Our target is an N-acetyltransferase from the Terrabacteria group, possibly one domain of it, with this sequence: MGFIAEHNAIRYIDDKTGATLAEVTFPEMAPGVVQIDHTFVDESLRGQGIAGQLLARAANAIEAAGLRATPTCSYAVHWFAKHPERTELLADAEPPTSGSVQTTSGHRR

The starting design is a minibinder of 73 residues: MISLEEFKRNLESDEPDFMAQMDFLREQVRSGSSAFPEGMEYMDSFYRSMSPKYYRIAKRLLREDREKILAEQ

This is the structural model for those sequences.
């Protein structure tokens, strides 16, 4: 059993069967922004903290790559709610509407 | 039908089974149960009380889940 980091995923592999028993994926959504769009944990691993370890490793990899994240699956949203110290990793959820300068904090121009 | 209390307990666990959450909500819509709007409001309150900073993202995802379930009617 072990965690394997891929380009845009963290997987938890059973080395005896080769099965992926847990995974988190974060494909590129926009330049510099990944979407954490899928988290899976096999039923046999539930209650062991594997999903939390997947998210922590994904967050570290995203941060190390200088990227920001948008959580779009329920587990990822729940995980960030429980880890407010990782707030700087989150991308803004929506771009500014209309071309005005009265948008979110990232739009002081 | 399954108790709203099981839904709430699942949400508050360390690793919620979100497939079970969605299946519960679908069942409440199919049955016309008041547990559907109550369950949705419980989830909203849960995220609002835990992390106000993340609430904006969670609120959008909750709205999208609600719309998806209702569209399946």
């Amino acid at each position: 059993m072990g965690f394997i980091a891929e380009h845009n995923a963290i997987r938890y592999i059973d080395d005896k069967t080769g099965a992926t028993l847990a995974e988190v994926t974060f494909p590129e959504m926009a330049p510099g922004v990944v979407q954490i769009d899928h988290t899976f944990v096999d039923e046999s691993l539930r209650g062991q903290g594997i999903a939390g370890q997947l998210l922590a490793r994904a967050a570290n990899a995203i941060e190390a790559a200088g990227l920001r994240a948008t959580p779009t699956c329920s587990y990822a949203v729940h995980w960030f709610a429980k880890h407010p110290e990782r707030t700087e990793l989150l991308a803004d959820a929506e771009p500014p509407t209309s071309g005005s300068v009265q948008t979110t904090s990232g739009h002081r121009r | 039908m399954i108790s709203l209390e099981e839904f709430k307990r699942n949400l508050e666990s360390d690793e919620p089974d979100f497939m079970a959450q969605m299946d519960f909500l679908r069942e409440q819509v199919r049955s016309g149960s008041s547990a559907f709007p109550e369950g949705m409001e419980y989830m909203d309150s849960f995220y609002r009380s835990m992390s106000p900073k993340y609430y904006r993202i969670a609120k959008r995802l909750l709205r999208e889940d609600r719309e998806k379930i209702l569209a399946e009617q």

Let's look at the site. A target helix presents Ser74, Tyr75, Val77, His78, Phe80, Ala81 and Lys82, a mixture of rings, small side chains and a positive charge. Nearby lie the target's glycine-rich stretch from Arg46 to Gly52, Pro71 on a strand, and loop residues from Leu90 to Thr97.

All structures and outcomes here are computed rather than measured, with each effect drawn from a comparison of predicted interfaces. Every mutant is made from, and judged against, the best design so far, which I call the template.

We begin with two swaps together, Met19→Asp in binder helix 2 and Arg60→His in helix 4, and the pair is predicted to be helpful. The starting design has no reliable placement on the target. In the mutant, Asp19 forms a salt bridge with target Arg46, while His60 only brushes target Pro95 and Thr97. We cannot divide the credit between the swaps, and both go into the template.

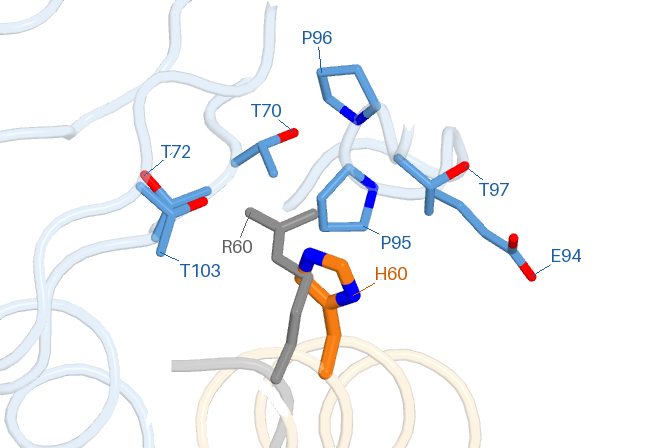
Arg60→His near target Thr72, Glu94, Pro95 and Thr97, with the old side chain gray, the new one orange and target residues blue. These views use one predicted model apiece and draw its polar contacts as dashes; a bond that most other predictions lack is treated as absent in the text.

Tyr54→Ile, in helix 4, scores far above the template. The tyrosine lies against target Pro71, Val77, Phe80, Ala81 and Leu90 and hydrogen-bonds to the Val77 backbone. Isoleucine keeps only Phe80, Ala81 and Leu90. Elsewhere, the binder's Ser13 backbone gains a hydrogen bond to target Lys82, while binder Lys53 and Arg56 let go of target Asp92 and Glu94. A compact aliphatic group probably suits this hydrophobic patch better, even though it touches less of it. Ile54 is carried forward.

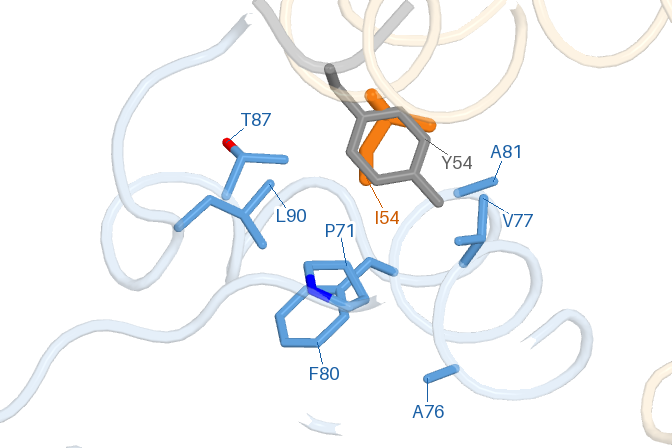
Tyr54→Ile among target Pro71, Val77, Phe80, Ala81 and Leu90.

Farther along helix 4, Glu64→Leu is predicted to be harmless. Glutamate only grazes target Thr103, and leucine finds no lasting partner, so the added hydrophobic surface apparently has nothing to cover. Binder Leu61 also loses touch with target Ser74. With no gain, the template keeps Glu64.

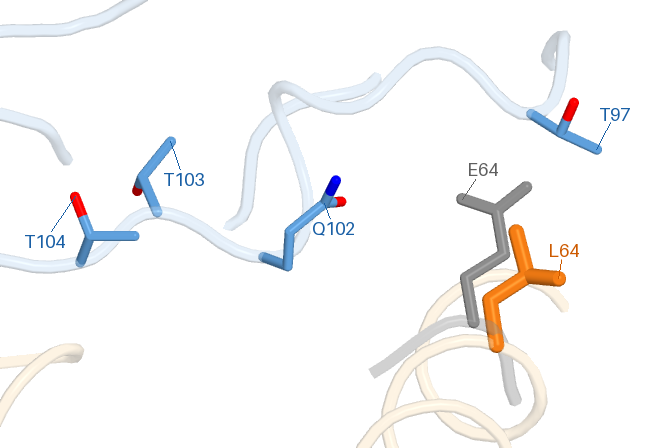
Glu64→Leu beside target Thr97, Gln102, Thr103 and Thr104.

Now take the loop after binder helix 1, where Asp14→Leu is predicted to impair binding severely. Aspartate makes a salt bridge with target Lys82. Leucine is similar in size but uncharged, and the mutant cannot be placed with confidence. That suggests the charge pair helps to locate the whole binder, and Asp14 stays.

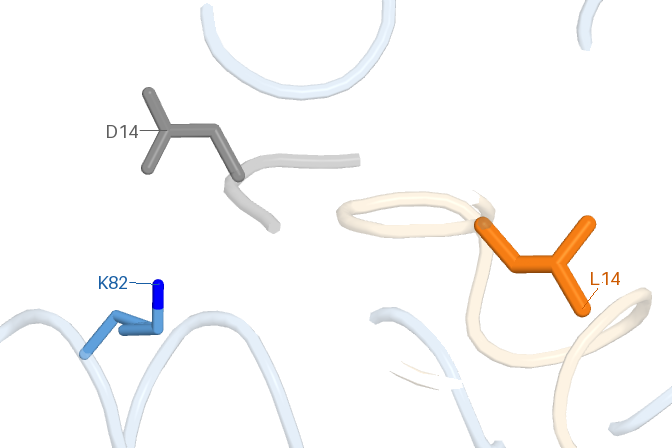
Asp14→Leu beside target Lys82, with the mutant laid onto the template's pose.

In the same loop, Pro16→Arg scores far below the template. Proline rests against the rings of target Tyr75 and His78, whereas arginine holds no stable contact, and the binder shifts. Binder Glu15 loses target Tyr75 and its hydrogen bond to the Gly52 backbone. New contacts, from binder Tyr47 to target His78 and binder Leu61 to target Thr72, do not compensate. Proline's rigid ring may be shaping the loop for its neighbors.

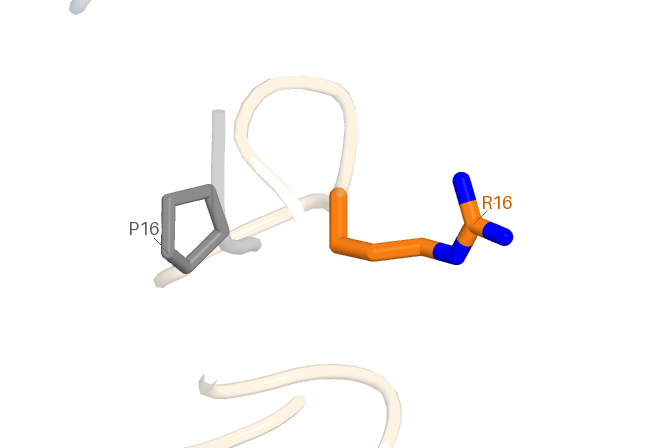
Pro16→Arg, with the old binder laid onto the new pose and no target residue close enough to draw.

Ile57→Val, in helix 4, scores level with the template and is not kept. Both side chains touch target Pro71, and valine trades target Leu90 for Val77. The binder also drops Ser13's bond to target Lys82 and Pro16's contact with target Tyr75, at no evident net cost. Either branched hydrophobic residue seems to serve here.

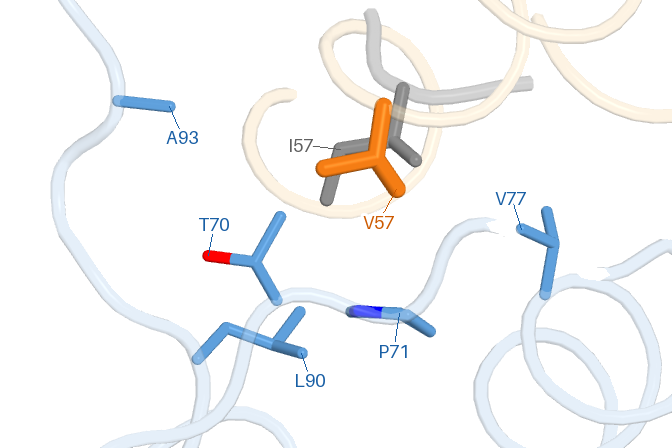
Ile57→Val among target Pro71, Val77 and Leu90.

With Met22→Gln in helix 2, predicted binding is essentially unchanged. Neither side chain engages the target consistently, which may be why the added polarity matters so little. Binder Pro16 again parts from target Tyr75, and the template retains Met22.

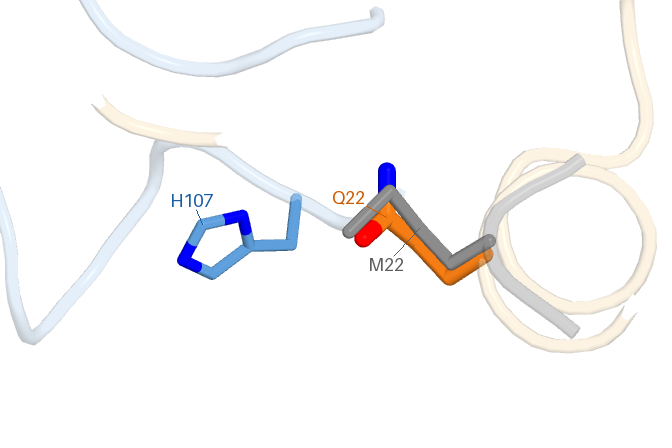
Met22→Gln near target His107.

A double mutant combines Pro16→Lys in the loop with Asp19→Lys in helix 2, and it is predicted to be very harmful. No trustworthy pose remains. In the template, Pro16 leans on target Tyr75 and His78, while Asp19 no longer has a regular partner. Given the arginine mutant, I suspect the loss of proline, but this pair cannot separate that from the charge reversal at position 19.

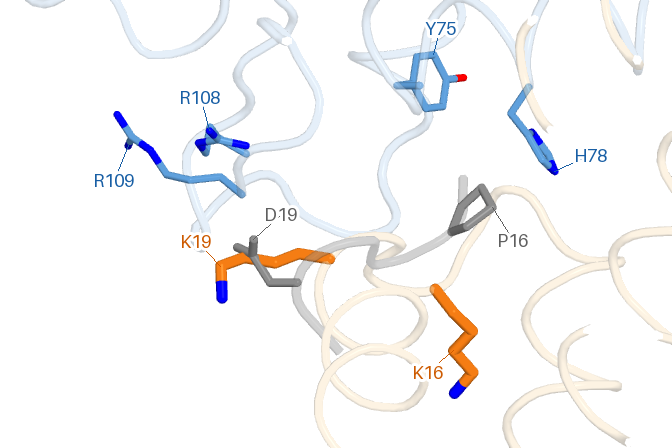
Pro16→Lys and Asp19→Lys laid onto the template's pose, with target Tyr75, His78, Arg108 and Arg109.

Phe18→Ser, in helix 2, is predicted to impair binding. The phenyl ring covers target Ser74, Tyr75 and His78. Serine offers just a hydrogen bond to Ser74, and binder Glu15 comes away from target Tyr75. A small polar contact seems a poor exchange for broad aromatic packing, so Phe18 remains.

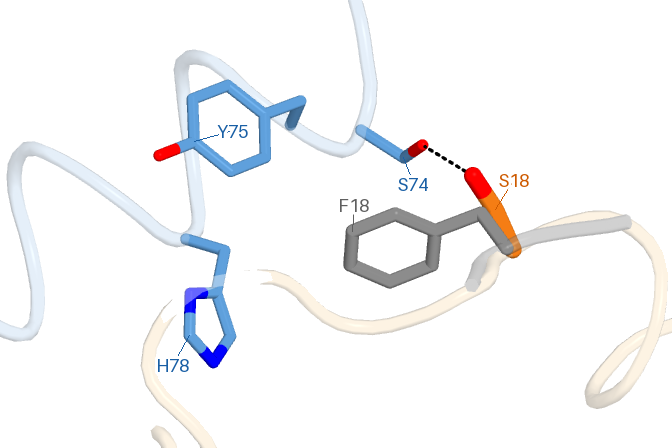
Phe18→Ser facing target Ser74, Tyr75 and His78.

Back in the loop, Pro16→Leu scores far below the template. Leucine keeps proline's contact with target His78 but not with Tyr75, and its neighbors change partners. Binder Ser13 bonds to target His78 instead of Lys82, binder Glu15 bonds to target Gly47 instead of Gly52, and the salt bridge from binder Asp14 to target Lys82 disappears. Since hydrophobic and charged replacements both fare badly, proline's constraint on the backbone is probably what counts.

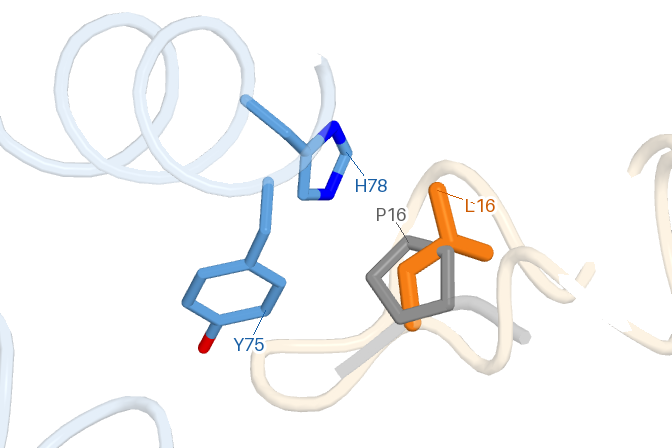
Pro16→Leu beside target Tyr75 and His78.

Swapping two loop neighbors at once, Glu15→Met and Pro16→Gln, is predicted to be strongly harmful. In the template, Glu15 lies along target Gly49, Ala51 and Tyr75 and hydrogen-bonds to the Gly52 backbone, while Pro16 meets target Tyr75 and His78. The mutant has no dependable placement. Losing proline might be enough to explain that, so we learn little about methionine itself.

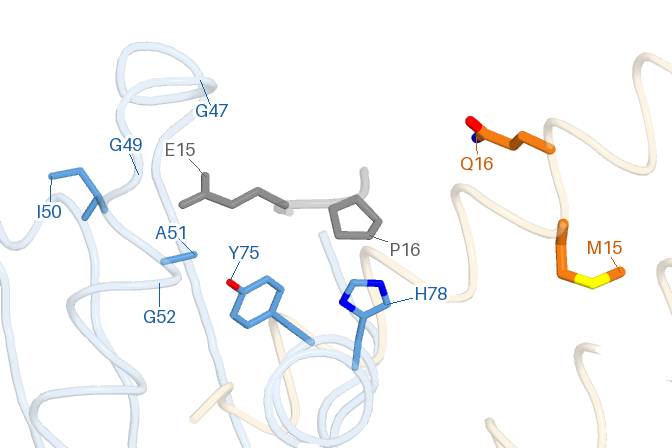
Glu15→Met and Pro16→Gln laid onto the template's pose, with target Gly49, Ala51, Gly52, Tyr75 and His78.

Asp19→Ser, in helix 2, is predicted to be harmless. Neither residue keeps hold of the target, so the salt bridge to target Arg46 that we saw in the first mutant appears unnecessary in this template. Serine brings no advantage either, and Asp19 stays.

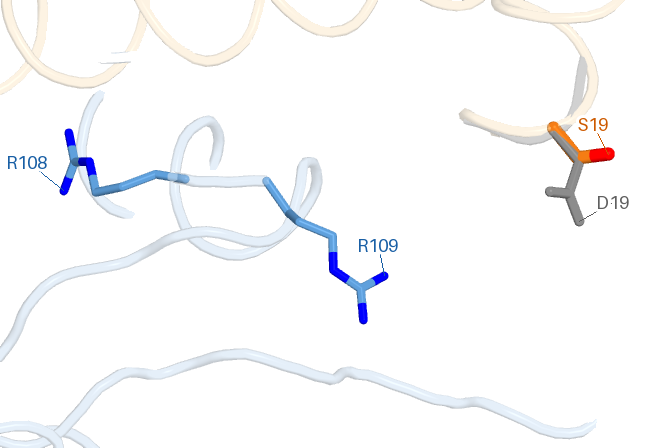
Asp19→Ser near target Arg108 and Arg109.

Toward the end of helix 4, Lys68→Tyr scores about the same as the template. Lysine has no persistent contact, tyrosine merely skims target Arg108, and binder Pro16 loses target Tyr75. The position seems too peripheral for a ring to pay off, and the swap is left behind.

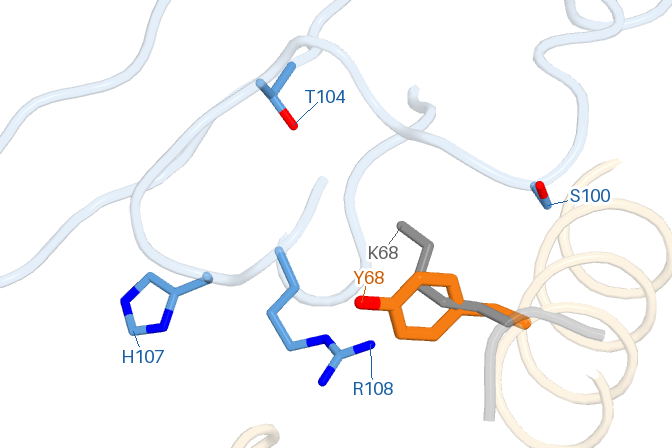
Lys68→Tyr near target Thr104, His107 and Arg108.

Leu11→Val in helix 1, together with Leu61→Gln in helix 4, is predicted to be harmful. The Leu11 backbone hydrogen-bonds to target His78, which valine hardly reaches. Leu61 sits against target Ser74 and Val77, while glutamine keeps Val77 and bonds to the target's Thr72 backbone. The binder loop also rearranges, with Ser13 moving from target Lys82 to His78, and Glu15 from target Gly52 and Tyr75 to Gly47. Either swap could be responsible, and both leucines stay.

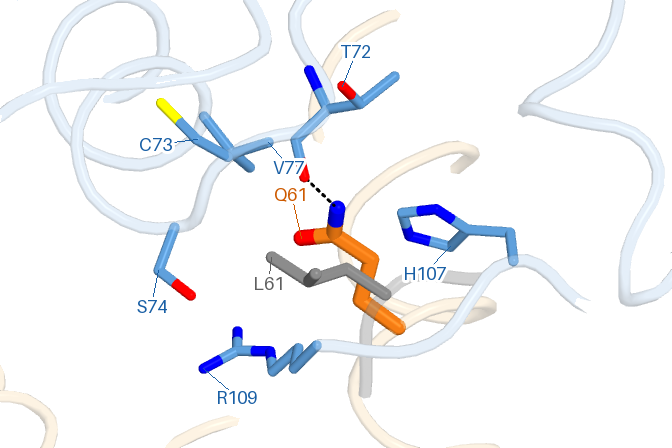
Leu61→Gln among target Thr72, Ser74 and Val77.

In helix 3, Phe46→Leu is predicted to impair binding greatly. Phenylalanine presses against target His78 and Lys82, and leucine holds neither. Binder Tyr47 loses target His78 as well, and binder Glu15 leaves target Gly52 and Tyr75 for Gly47. Hydrophobicity alone seems insufficient without the ring's reach and flat face.

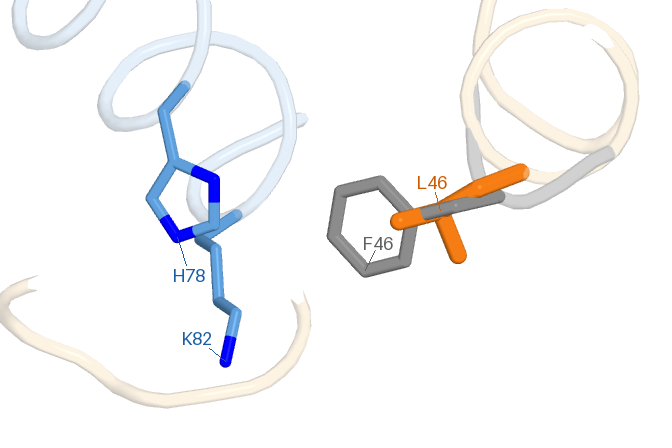
Phe46→Leu opposite target His78 and Lys82.

At the same position, Phe46→His scores far below the template. Histidine has a ring, but a smaller and more polar one, and it keeps neither of phenylalanine's contacts. The backbone bonds from binder Leu11 to target His78 and binder Ser13 to target Lys82 are lost, with Ser13 turning to His78, and binder Glu15 slips off target Gly49. I infer that this spot prefers a large, nonpolar ring.

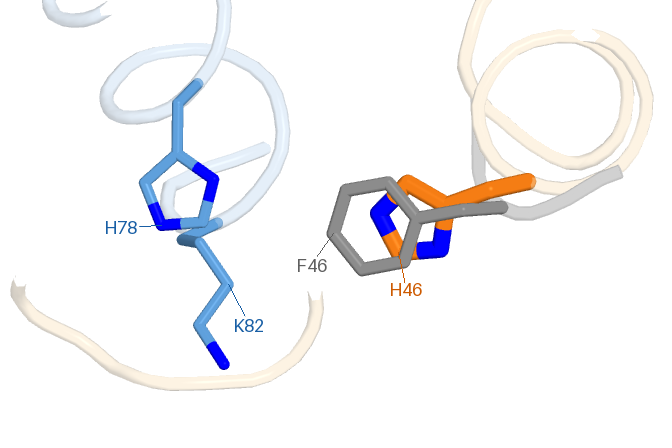
Phe46→His opposite target His78 and Lys82.

Asp65→Lys, in helix 4, is predicted to improve binding. The short aspartate scarcely meets target Ser74, whereas lysine forms a hydrogen bond with it. Extra reach is a plausible reason, although the reversed charge may also contribute. Lys65 joins the template.

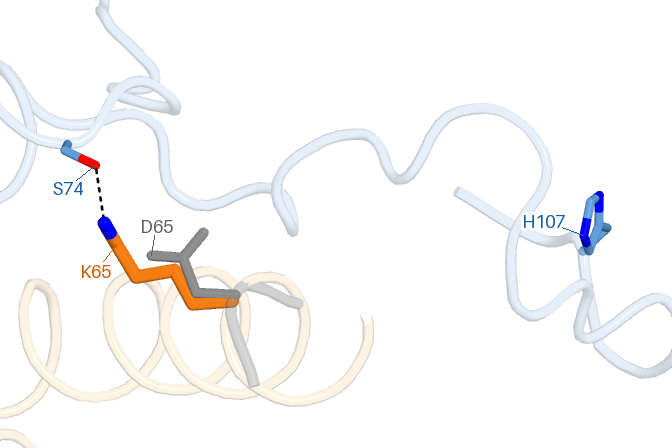
Asp65→Lys near target Ser74 and His107.

Phe46→Lys, in helix 3, scores below this new template. Lysine gives up the ring's packing against target His78 and Lys82. Binder Leu11, Ser13 and Glu15 lose their hydrogen bonds to target His78, Lys82 and Gly52, respectively. Binder Glu15, Ile54 and Glu64 pick up target Gly47, Thr87 and Thr97, but evidently gain too little. Again the missing phenyl ring is the likely cause, and Phe46 is retained.

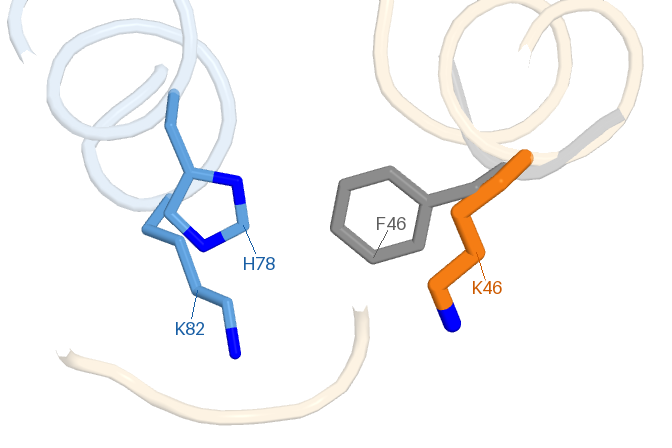
Phe46→Lys opposite target His78 and Lys82.

The loop swap Glu15→His is predicted to be harmful. Histidine keeps the contact with target Gly49 but loses Ala51, Tyr75 and the hydrogen bond to the Gly52 backbone. A carboxylate on a flexible arm is well suited to backbone amides near the start of a helix, and a stiffer, mostly neutral ring probably cannot take its place.

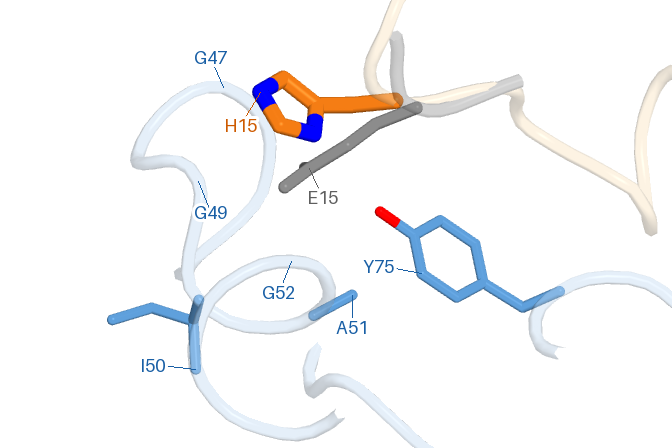
Glu15→His among target Gly49, Ala51, Gly52 and Tyr75.

The best design in the series therefore carries Met19→Asp, Tyr54→Ile, Arg60→His and Asp65→Lys. It scores far above the start, and its interface is predicted with confidence. Here is its sequence: MISLEEFKRNLESDEPDFDAQMDFLREQVRSGSSAFPEGMEYMDSFYRSMSPKIYRIAKHLLREKREKILAEQ

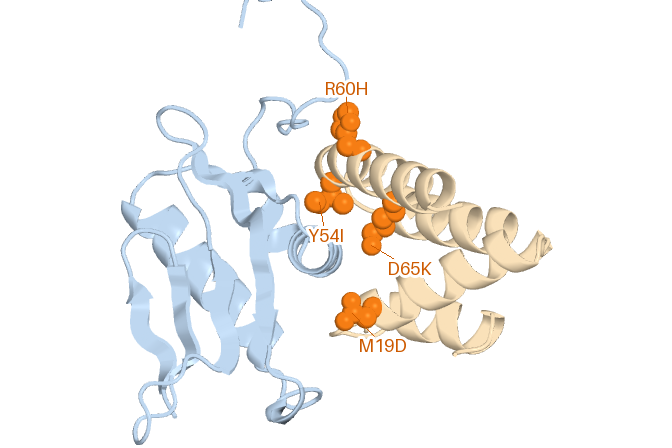
The whole final complex, with the target pale blue, the binder pale orange and the side chains that differ from the start as orange spheres.

So what does this target want from a binder? First, the predictions favor a well-shaped acidic loop, with Asp14 pairing with target Lys82, Glu15 reaching the target's Gly52 backbone, and Pro16 resting on target His78. In the final model, backbone bonds from binder residues 11 to 13 add to the hold on target His78 and Lys82, and binder Asp17, never varied here, pairs with target Arg46.

Second, they favor phenyl rings at binder positions 18 and 46, both against target His78. Third, they favor compact aliphatic side chains on helix 4: isoleucine over tyrosine at 54, facing target Phe80, Ala81 and Leu90, and isoleucine or valine at 57, facing target Pro71. Binder Leu61 extends that surface, though it is never tested alone, and lysine is preferred to aspartate at 65, where it reaches target Ser74.

The single swaps tried at binder positions 19, 22, 64 and 68 make little predicted difference. What the predictions advise against is replacing the loop's proline, removing the acids at 14 and 15, or trading either interface phenylalanine for something smaller or more polar.